Student: The target is an ead/Ea22-like family protein from Cronobacter: MTDTAKLKAAALAATPGPWVEARGEVTTADYEVDGGIYLDHICNCEIIGTESPNAEFIALANPAAVLDLIAALEAKDARIAELEARTVSVKLPEPATEGGRGYRQKVIWALQGAFFDAGINLETGGEA

The starting design is a 63-residue minibinder: SGSYEANLQVLRERAQKRLDDGDTLEEAIRHAFGYVRAQNPPEENEFLEAVAKRVTEEVRAAQ

The predicted pose of the binder on its target:
């Protein structure tokens, strides 16, 4: 299980800015201060043959990328909660003095209409 | 932290490794400087810039 709160805190504390990889070294992208061009060192990773897949991954999983993913996850959680909270209103027919299959069918039709209007699939149980 | 000579040697070695791998001098120095700066307190940045300038001059003189 991913502890997103802990991950978010770590991303906020990490060196900001885009990260790049070159030959196993991960750094920030170049930035300018008072006419000079600098970068910050993040880490070195093992090179396997001519590649460093760990460094390539680390540069892609930079703090901004992690925070963007967490924000997207939070937005999707909020959308799910909104969908789960939705209600469908139905106006039920008045029962006759005698209940029966006719009234049950009218209730089913009212439910089908309400769910159709809400765009939600309705399935009813199959017994008599 | 370290002496001038220790940081000079580290920066020289890191820059040469980048040059051997095909970096331009400017790229090699930026990476080597970033590495030694990460190993030292930020108050030593001016001192480390002098070290980086020295290595830059050494490499240019050898070319």
């Amino acid at each position: 299980m991913t502890d997103t709160a802990k991950l978010k805190a770590a991303a906020l504390a990490a060196t900001p800015g885009p990260w790049v990889e070159a030959r196993g070294e991960v750094t920030t992208a170049d930035y300018e201060v008072d006419g000079g061009i600098y970068l910050d060192h993040i880490c070195n990773c093992e090179i396997i043959g001519t590649e460093s897949p760990n460094a390539e991954f680390i540069a892609l999983a930079n703090p901004a990328a992690v925070l963007d993913l967490i924000a997207a996850l939070e937005a999707k959680d909020a959308r799910i909660a909104e969908l789960e909270a939705r209600t469908v209103s139905v106006k039920l027919p008045e029962p006759a003095t005698e209940g029966g299959r006719g009234y049950r069918q009218k209730v089913i039709w009212a439910l089908q209409g309400a769910f159709f209007d809400a765009g939600i699939n309705l399935e009813t149980g199959g017994e008599a | 932290s370290g002496s001038y000579e220790a940081n000079l040697q580290v920066l020289r070695e890191r820059a040469q490794k980048r040059l051997d791998d095909g970096d331009t001098l400017e790229e090699a120095i930026r990476h080597a400087f970033g590495y030694v700066r990460a190993q030292n307190p930020p108050e030593e940045n001016e001192f480390l810039e002098a070290v980086a300038k020295r290595v830059t001059e050494e490499v240019r003189a050898a070319q």

How does it sit?

Tutor: The structures and binding outcomes we discuss are all computed predictions, not measurements. On binder helix 1, Arg14 and Arg18 form salt bridges with target Glu25, while binder Asp21 and the loop residue Asp23 pair with target Arg23. Helix 2 lies across target Ile37 to His41, its Arg30 and Arg37 pairing with target Asp30 and Asp40, respectively.

Student: The opening round tries R30K+G34A. Claim: it binds better than the start. Agree or disagree?

Tutor: Agree, it is predicted to bind better and becomes the incumbent, the design we build on. Binder Lys30 keeps arginine's salt bridge to target Asp30. Binder Gly34 only grazes the target, whereas Ala34 rests against target Leu39, Asp40 and His41. The added methyl may fill a gap, but neither substitution is tested alone.

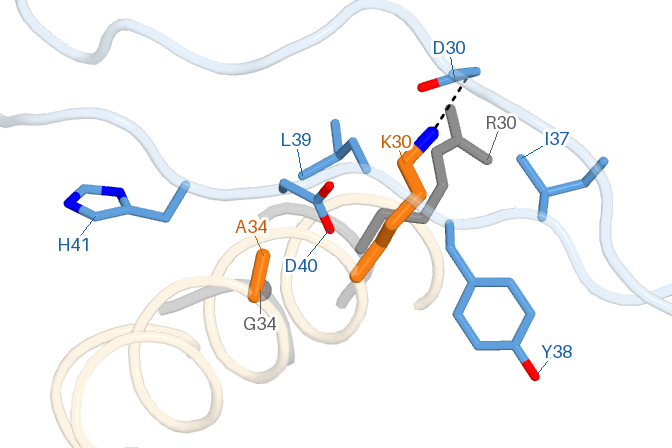
R30K+G34A, with old side chains gray, new ones orange, and target Asp30 and Ile37 through His41 blue. Only one of the repeated predictions is pictured each time, with dashes for its possible hydrogen bonds; the text goes by what most predictions agree on, which may be fewer bonds.

Student: Choose a label for A34L+E49Y: beneficial, detrimental or neutral.

Tutor: Strongly detrimental, by prediction, and no reliable pose emerges. Leucine may be too large for the space binder Ala34 occupies. Binder Glu49, on helix 3, only brushes target Tyr38, though its replacement could also contribute.

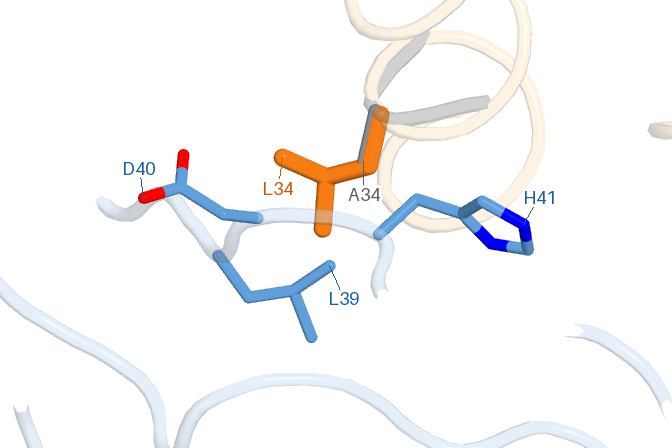
A34L laid onto the earlier design's pose, beside target Leu39, Asp40 and His41.

Student: How does A38S alter the interaction?

Tutor: The predicted interaction is enhanced, and this becomes the incumbent. On helix 2, binder Ser38 leans on target His41 just as alanine does, so the contacts don't explain the gain.

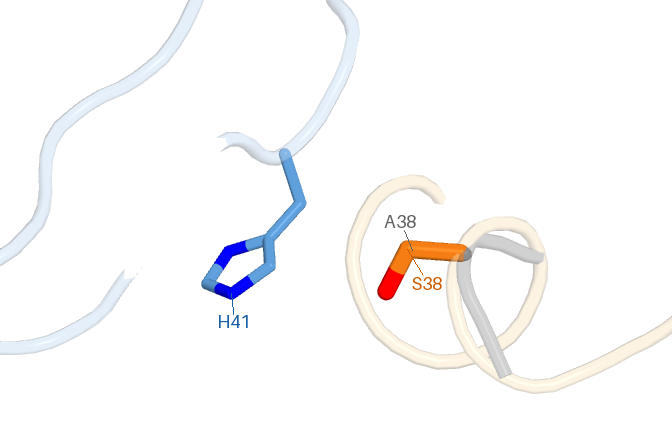
A38S beside target His41.

Student: If D23E+R37K were the only difference from the incumbent, would binding stay the same?

Tutor: No, it is expected to decrease. Binder Glu23 keeps the salt bridge to target Arg23 and adds packing. Binder Lys37 still pairs with target Asp40, but trades a hydrogen bond to the target's Leu39 backbone for one to its Tyr31. Preserving the charges is apparently not enough.

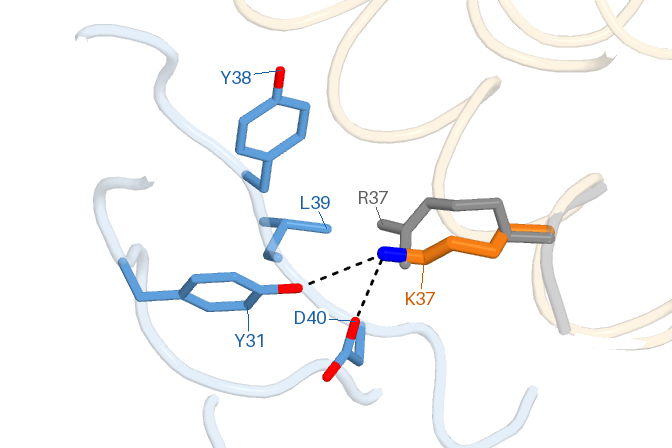
R37K with target Tyr31, Tyr38, Leu39 and Asp40.

Student: Claim: R37M+E49R binds better than the incumbent. Agree?

Tutor: Disagree; it is predicted to bind worse. Uncharged binder Met37 loses both the salt bridge to target Asp40 and the backbone hydrogen bond, a plausible cause. Binder Arg49 offers only glancing contact with target Val33 and Tyr38.

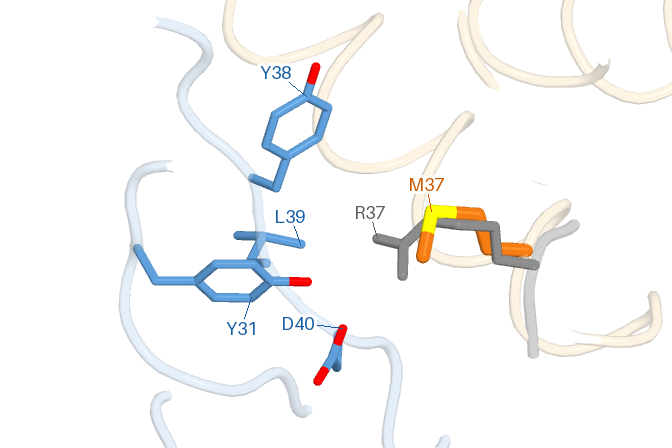
R37M with target Tyr31, Tyr38, Leu39 and Asp40.

Student: Is R14Y beneficial, detrimental or neutral?

Tutor: Severely detrimental in this prediction. In the incumbent, Arg14 hydrogen-bonds to target Asn44; with tyrosine there, the binder cannot be placed with confidence. That leaves no contacts to explain why the swap fares badly in this sequence.

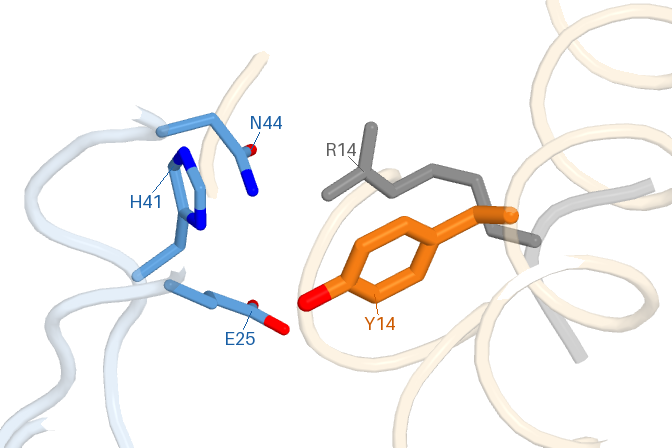
R14Y laid onto the earlier design's pose, near target Glu25, His41 and Asn44.

Student: What does H31K do to the interaction?

Tutor: The modelled interaction is greatly diminished, with no dependable pose. Binder His31, on helix 2, rests on target Leu39, and a flexible, charged lysine probably covers that hydrophobic side chain less well than a ring.

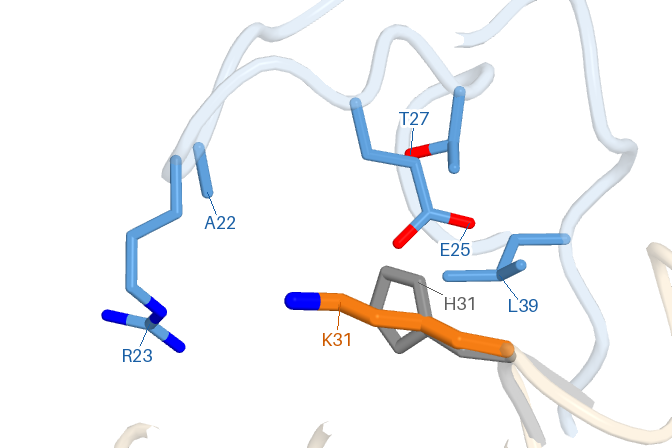
H31K with target Ala22, Arg23, Glu25, Thr27 and Leu39.

Student: With K30Y+H31R, would binding remain the same?

Tutor: No, predicted binding drops sharply, and the pose becomes uncertain. The binder gives up both the Lys30 charge that pairs with target Asp30 and the His31 ring against target Leu39. This round cannot separate those losses.

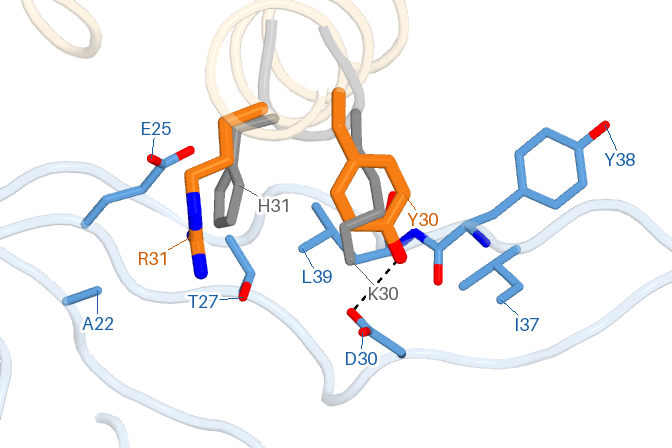
K30Y+H31R among target residues including Glu25, Asp30, Ile37 and Leu39.

Student: Claim: K30Y alone improves on the incumbent. Agree or disagree?

Tutor: Disagree; it is predicted to bind far worse, again without a trustworthy pose. So K30Y suffices for a large loss, and the effect of H31R remains unknown. Binder Lys30 lies along target Ile37, Tyr38 and Leu39 and pairs with target Asp30, a double role that a bulky, neutral ring probably cannot fill.

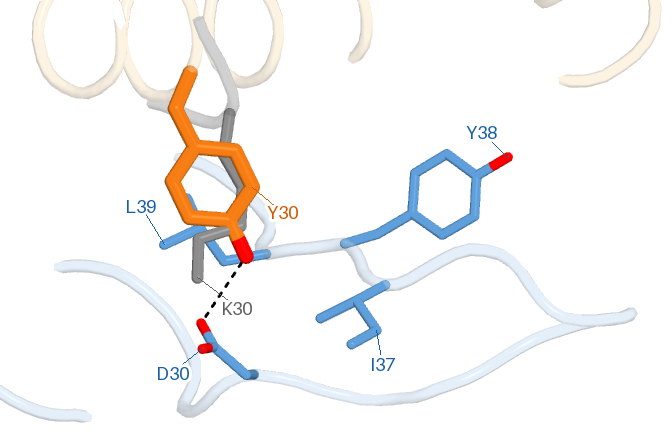
K30Y with target Asp30, Ile37, Tyr38 and Leu39.

Student: Which label fits F33M+S38K: beneficial, detrimental or neutral?

Tutor: Highly detrimental, as computed, leaving no convincing pose. On helix 2, binder Phe33 sits against target Tyr38, and binder Ser38 against target His41. Methionine may be a poor stand-in for the aromatic ring, or lysine may crowd a site where alanine and serine both fit.

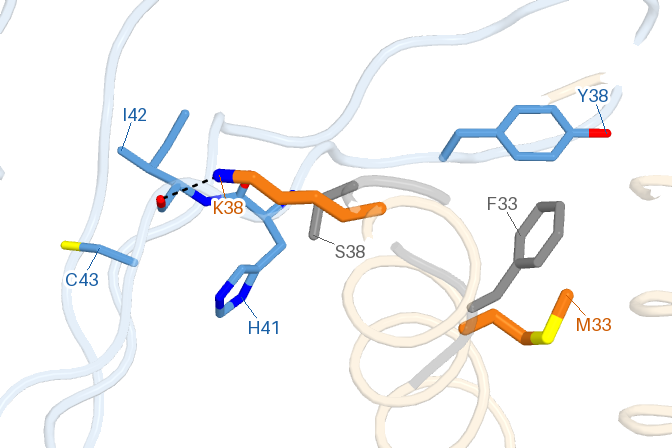
F33M+S38K with target Tyr38, His41, Ile42 and Cys43.

Student: State how H31Y+A34G alters the interaction.

Tutor: The predicted interaction is enhanced, making this the new incumbent. Binder Tyr31 keeps histidine's contact with target Leu39 and also reaches target Glu25 and Thr27, while the binder's restored Gly34 gives up most of alanine's contact. Elsewhere, binder Arg14 regains a salt bridge to target Glu25, binder Arg18 hydrogen-bonds to the target's Ala22 backbone, and binder Glu27 no longer sits near the like-charged target Asp30. The larger ring may drive the gain, though glycine could help it settle.

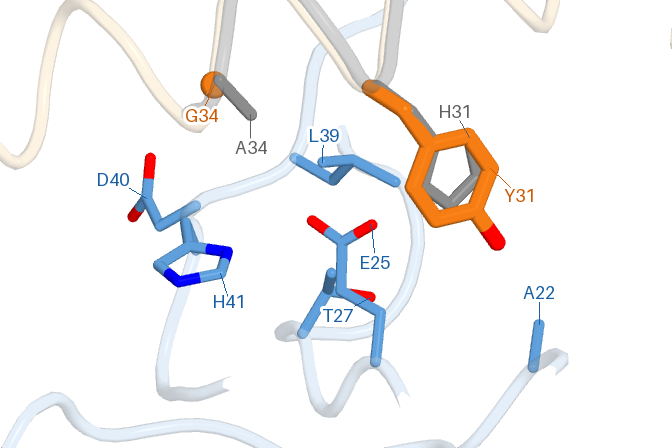
H31Y+A34G with target Ala22, Glu25, Thr27, Leu39, Asp40 and His41.

Student: If R14Y+R18H were the only difference, would binding stay the same?

Tutor: No, it is expected to increase, and both substitutions are carried forward. The binder's two arginines form salt bridges with target Glu25; Tyr14 and His18 hydrogen-bond to it instead. The tyrosine also lies against that glutamate and keeps the hydrogen bond to target Asn44, while replacing binder Arg18 removes a positive charge near target Arg23. R14Y alone fares badly in the earlier sequence, so its value seems to depend on His18, the intervening H31Y+A34G, or both.

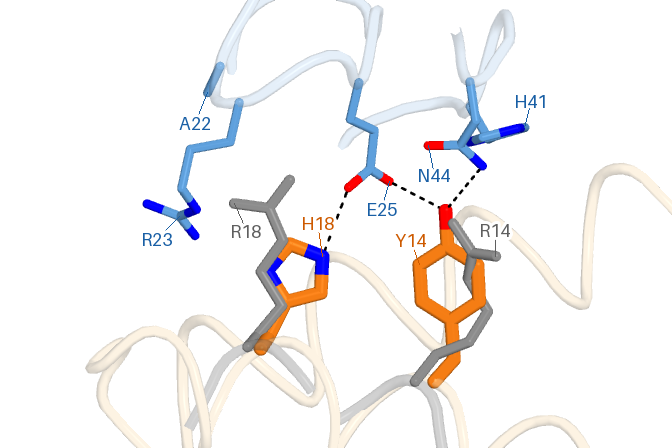
R14Y+R18H with target Ala22, Arg23, Glu25, His41 and Asn44.

Student: Claim: R37A+S38E is a better binder than the incumbent. Agree?

Tutor: Disagree; its predicted binding is far worse, and its placement is unreliable. Alanine cannot reproduce binder Arg37's bonds to target Asp40 and the target's Leu39 backbone. Binder Glu38 may also bring a negative charge too near that aspartate.

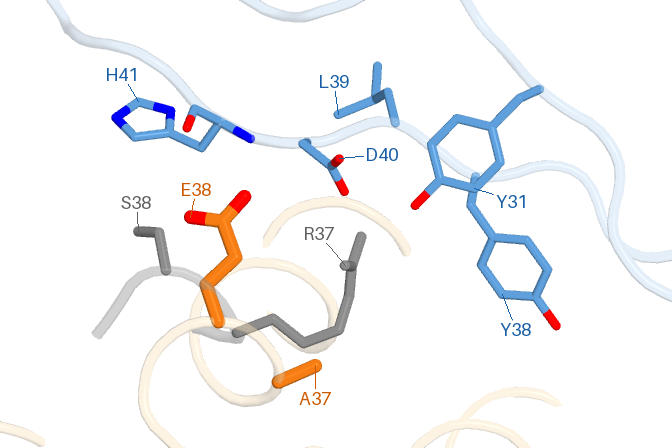
R37A+S38E laid onto the earlier design's pose, near target Tyr31 and Tyr38 through His41.

Student: Is Y14F+K30R beneficial, detrimental or neutral?

Tutor: Detrimental, as modelled. Lacking tyrosine's hydroxyl, binder Phe14 loses the hydrogen bonds to target Glu25 and Asn44 and hardly meets either. Binder Arg30 keeps the salt bridge to target Asp30 but loses contact with target Tyr38. The missing hydroxyl is a likely cause, though both substitutions could matter.

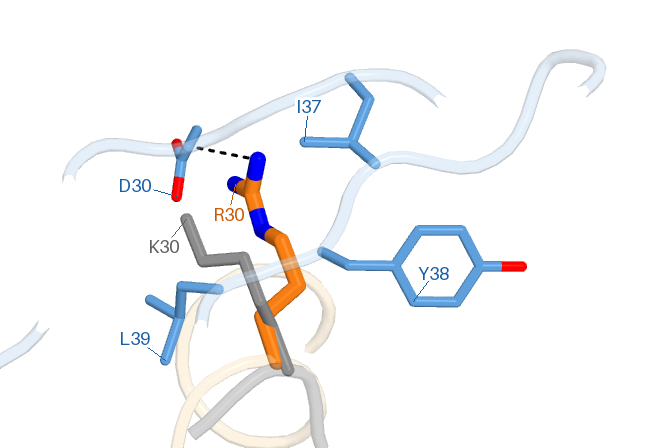
K30R with target Asp30, Ile37, Tyr38 and Leu39.

Student: How does Y14R+H18F change the interaction?

Tutor: The computed interaction is greatly diminished. Binder Arg14 pairs with target Glu25 but lacks tyrosine's hydrogen bond to target Asn44. Binder Phe18 rests on target Arg23 and cannot hydrogen-bond to Glu25 as histidine does. Binder Tyr31 also loses touch with that glutamate, suggesting that these positions work together.

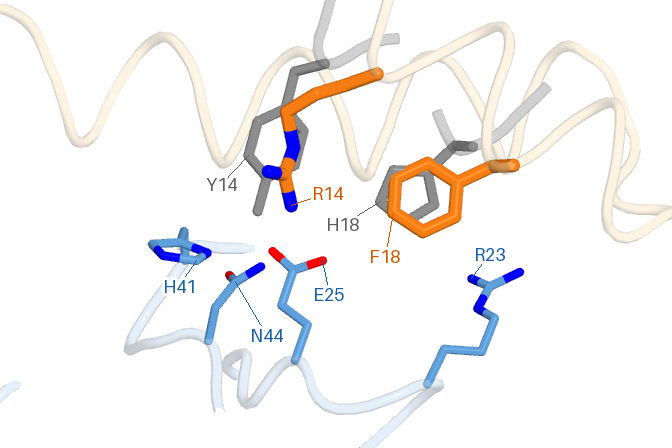
Y14R+H18F with target Arg23, Glu25, His41 and Asn44.

Student: With only K30H changed, would binding remain the same?

Tutor: No, it is predicted to decrease. Binder His30 touches the same target residues as lysine, but a hydrogen bond replaces the salt bridge to target Asp30. Histidine is mostly neutral, so this points to a preference for positive charge, as K30Y does.

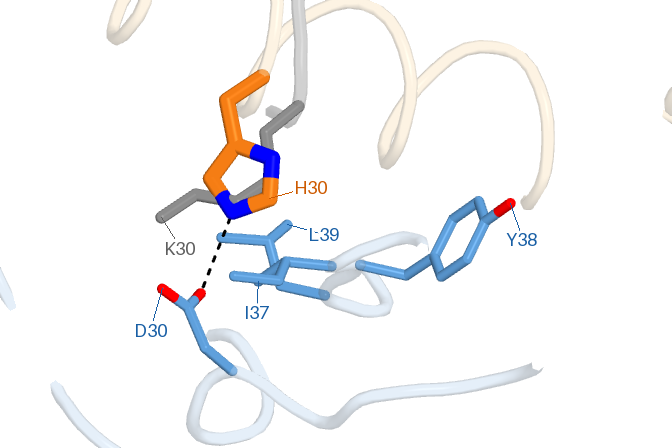
K30H with target Asp30, Ile37, Tyr38 and Leu39.

Student: Claim: D21A+Y35R beats the incumbent. Agree or disagree?

Tutor: Disagree; it is expected to bind worse. On helix 1, binder Ala21 still touches target Arg23 but loses the salt bridge. On helix 2, binder Arg35 keeps tyrosine's contact with target His41 and adds a hydrogen bond, while binder His18 gains one to target Arg23. Those gains may not repay the lost charge pair or aromatic ring.

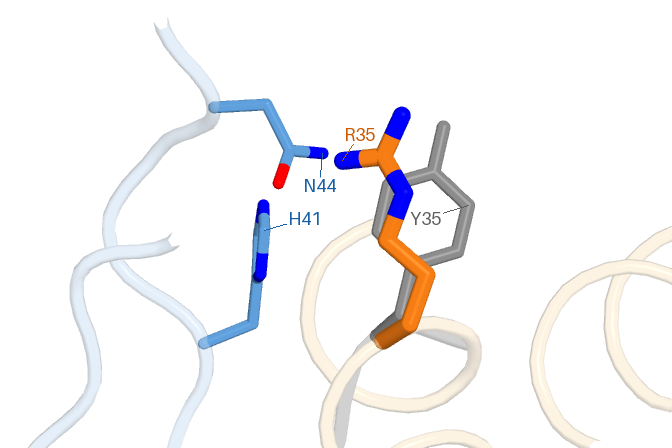
Y35R with target His41 and Asn44.

Student: Choose a label for K17E: beneficial, detrimental or neutral.

Tutor: About neutral, by prediction, so the incumbent stays. Binder Lys17, on helix 1, only skims target Asn44, and Glu17 makes no lasting contact. The position is probably too peripheral for its charge to matter much.

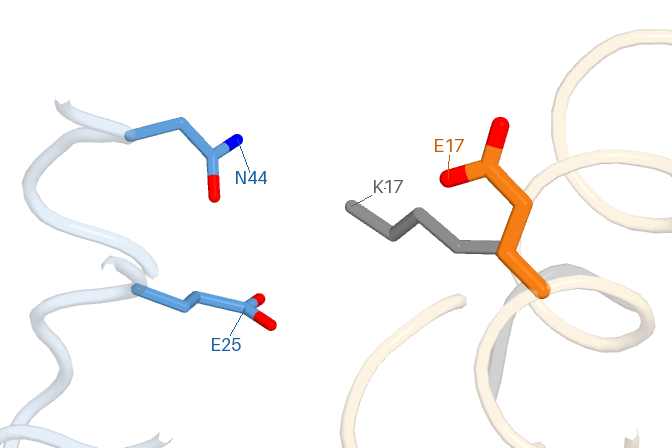
K17E near target Glu25 and Asn44.

Student: What does Y14G+H18K do to the interaction?

Tutor: The predicted interaction is much diminished, with no credible pose. The binder loses both rings that hydrogen-bond to target Glu25. Lysine might pair with that glutamate, but glycine offers no side chain and may loosen helix 1.

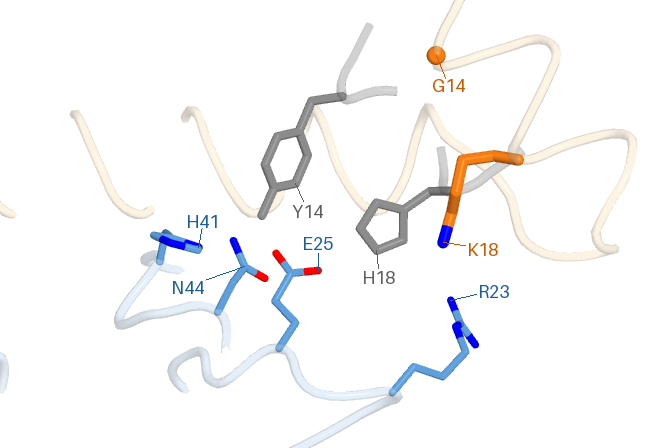
Y14G+H18K laid onto the earlier design's pose, near target Arg23, Glu25, His41 and Asn44.

Student: Which design comes out best overall?

Tutor: The one carrying R14Y+R18H+R30K+H31Y+A38S, with position 34 back at glycine. It is predicted to bind far better than the start, through a confidently modelled interface. Its sequence is: SGSYEANLQVLREYAQKHLDDGDTLEEAIKYAFGYVRSQNPPEENEFLEAVAKRVTEEVRAAQ

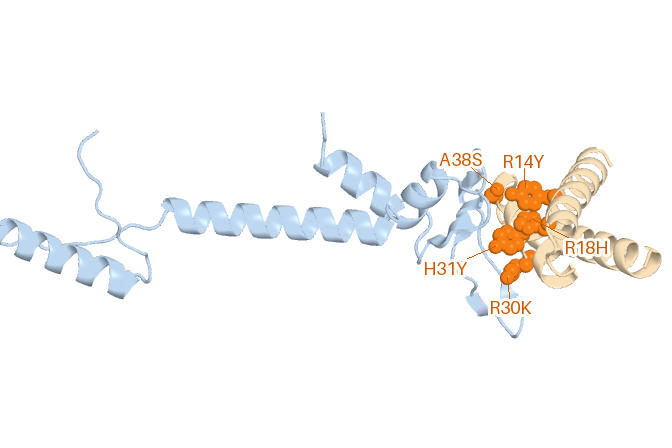
The final complex, with the target pale blue, the binder pale orange, and side chains that differ from the start as orange spheres.

Student: What does this target want from a binder?

Tutor: On binder helix 1, the predictions favor hydrogen-bonding rings, Tyr14 and His18 together, around target Glu25, with the tyrosine also reaching target Asn44. The binder's acidic Asp21 and Asp23 complement target Arg23.

On helix 2, they favor positive Lys30 and Arg37 facing target Asp30 and Asp40. Between those, aromatic binder Tyr31 covers target Glu25, Thr27 and Leu39, while binder Phe33 and Tyr35 meet target Tyr38 and His41. Binder positions 34 and 38 seem best kept small, with serine preferred to alanine at 38.

They argue against neutral rings at binder position 30 and lysine at 31. Less certainly, because the evidence comes from paired substitutions, they also discourage bulk at 34 or 38, removing the charge at 21 or 37, and losing the hydrogen bonds from 14 and 18.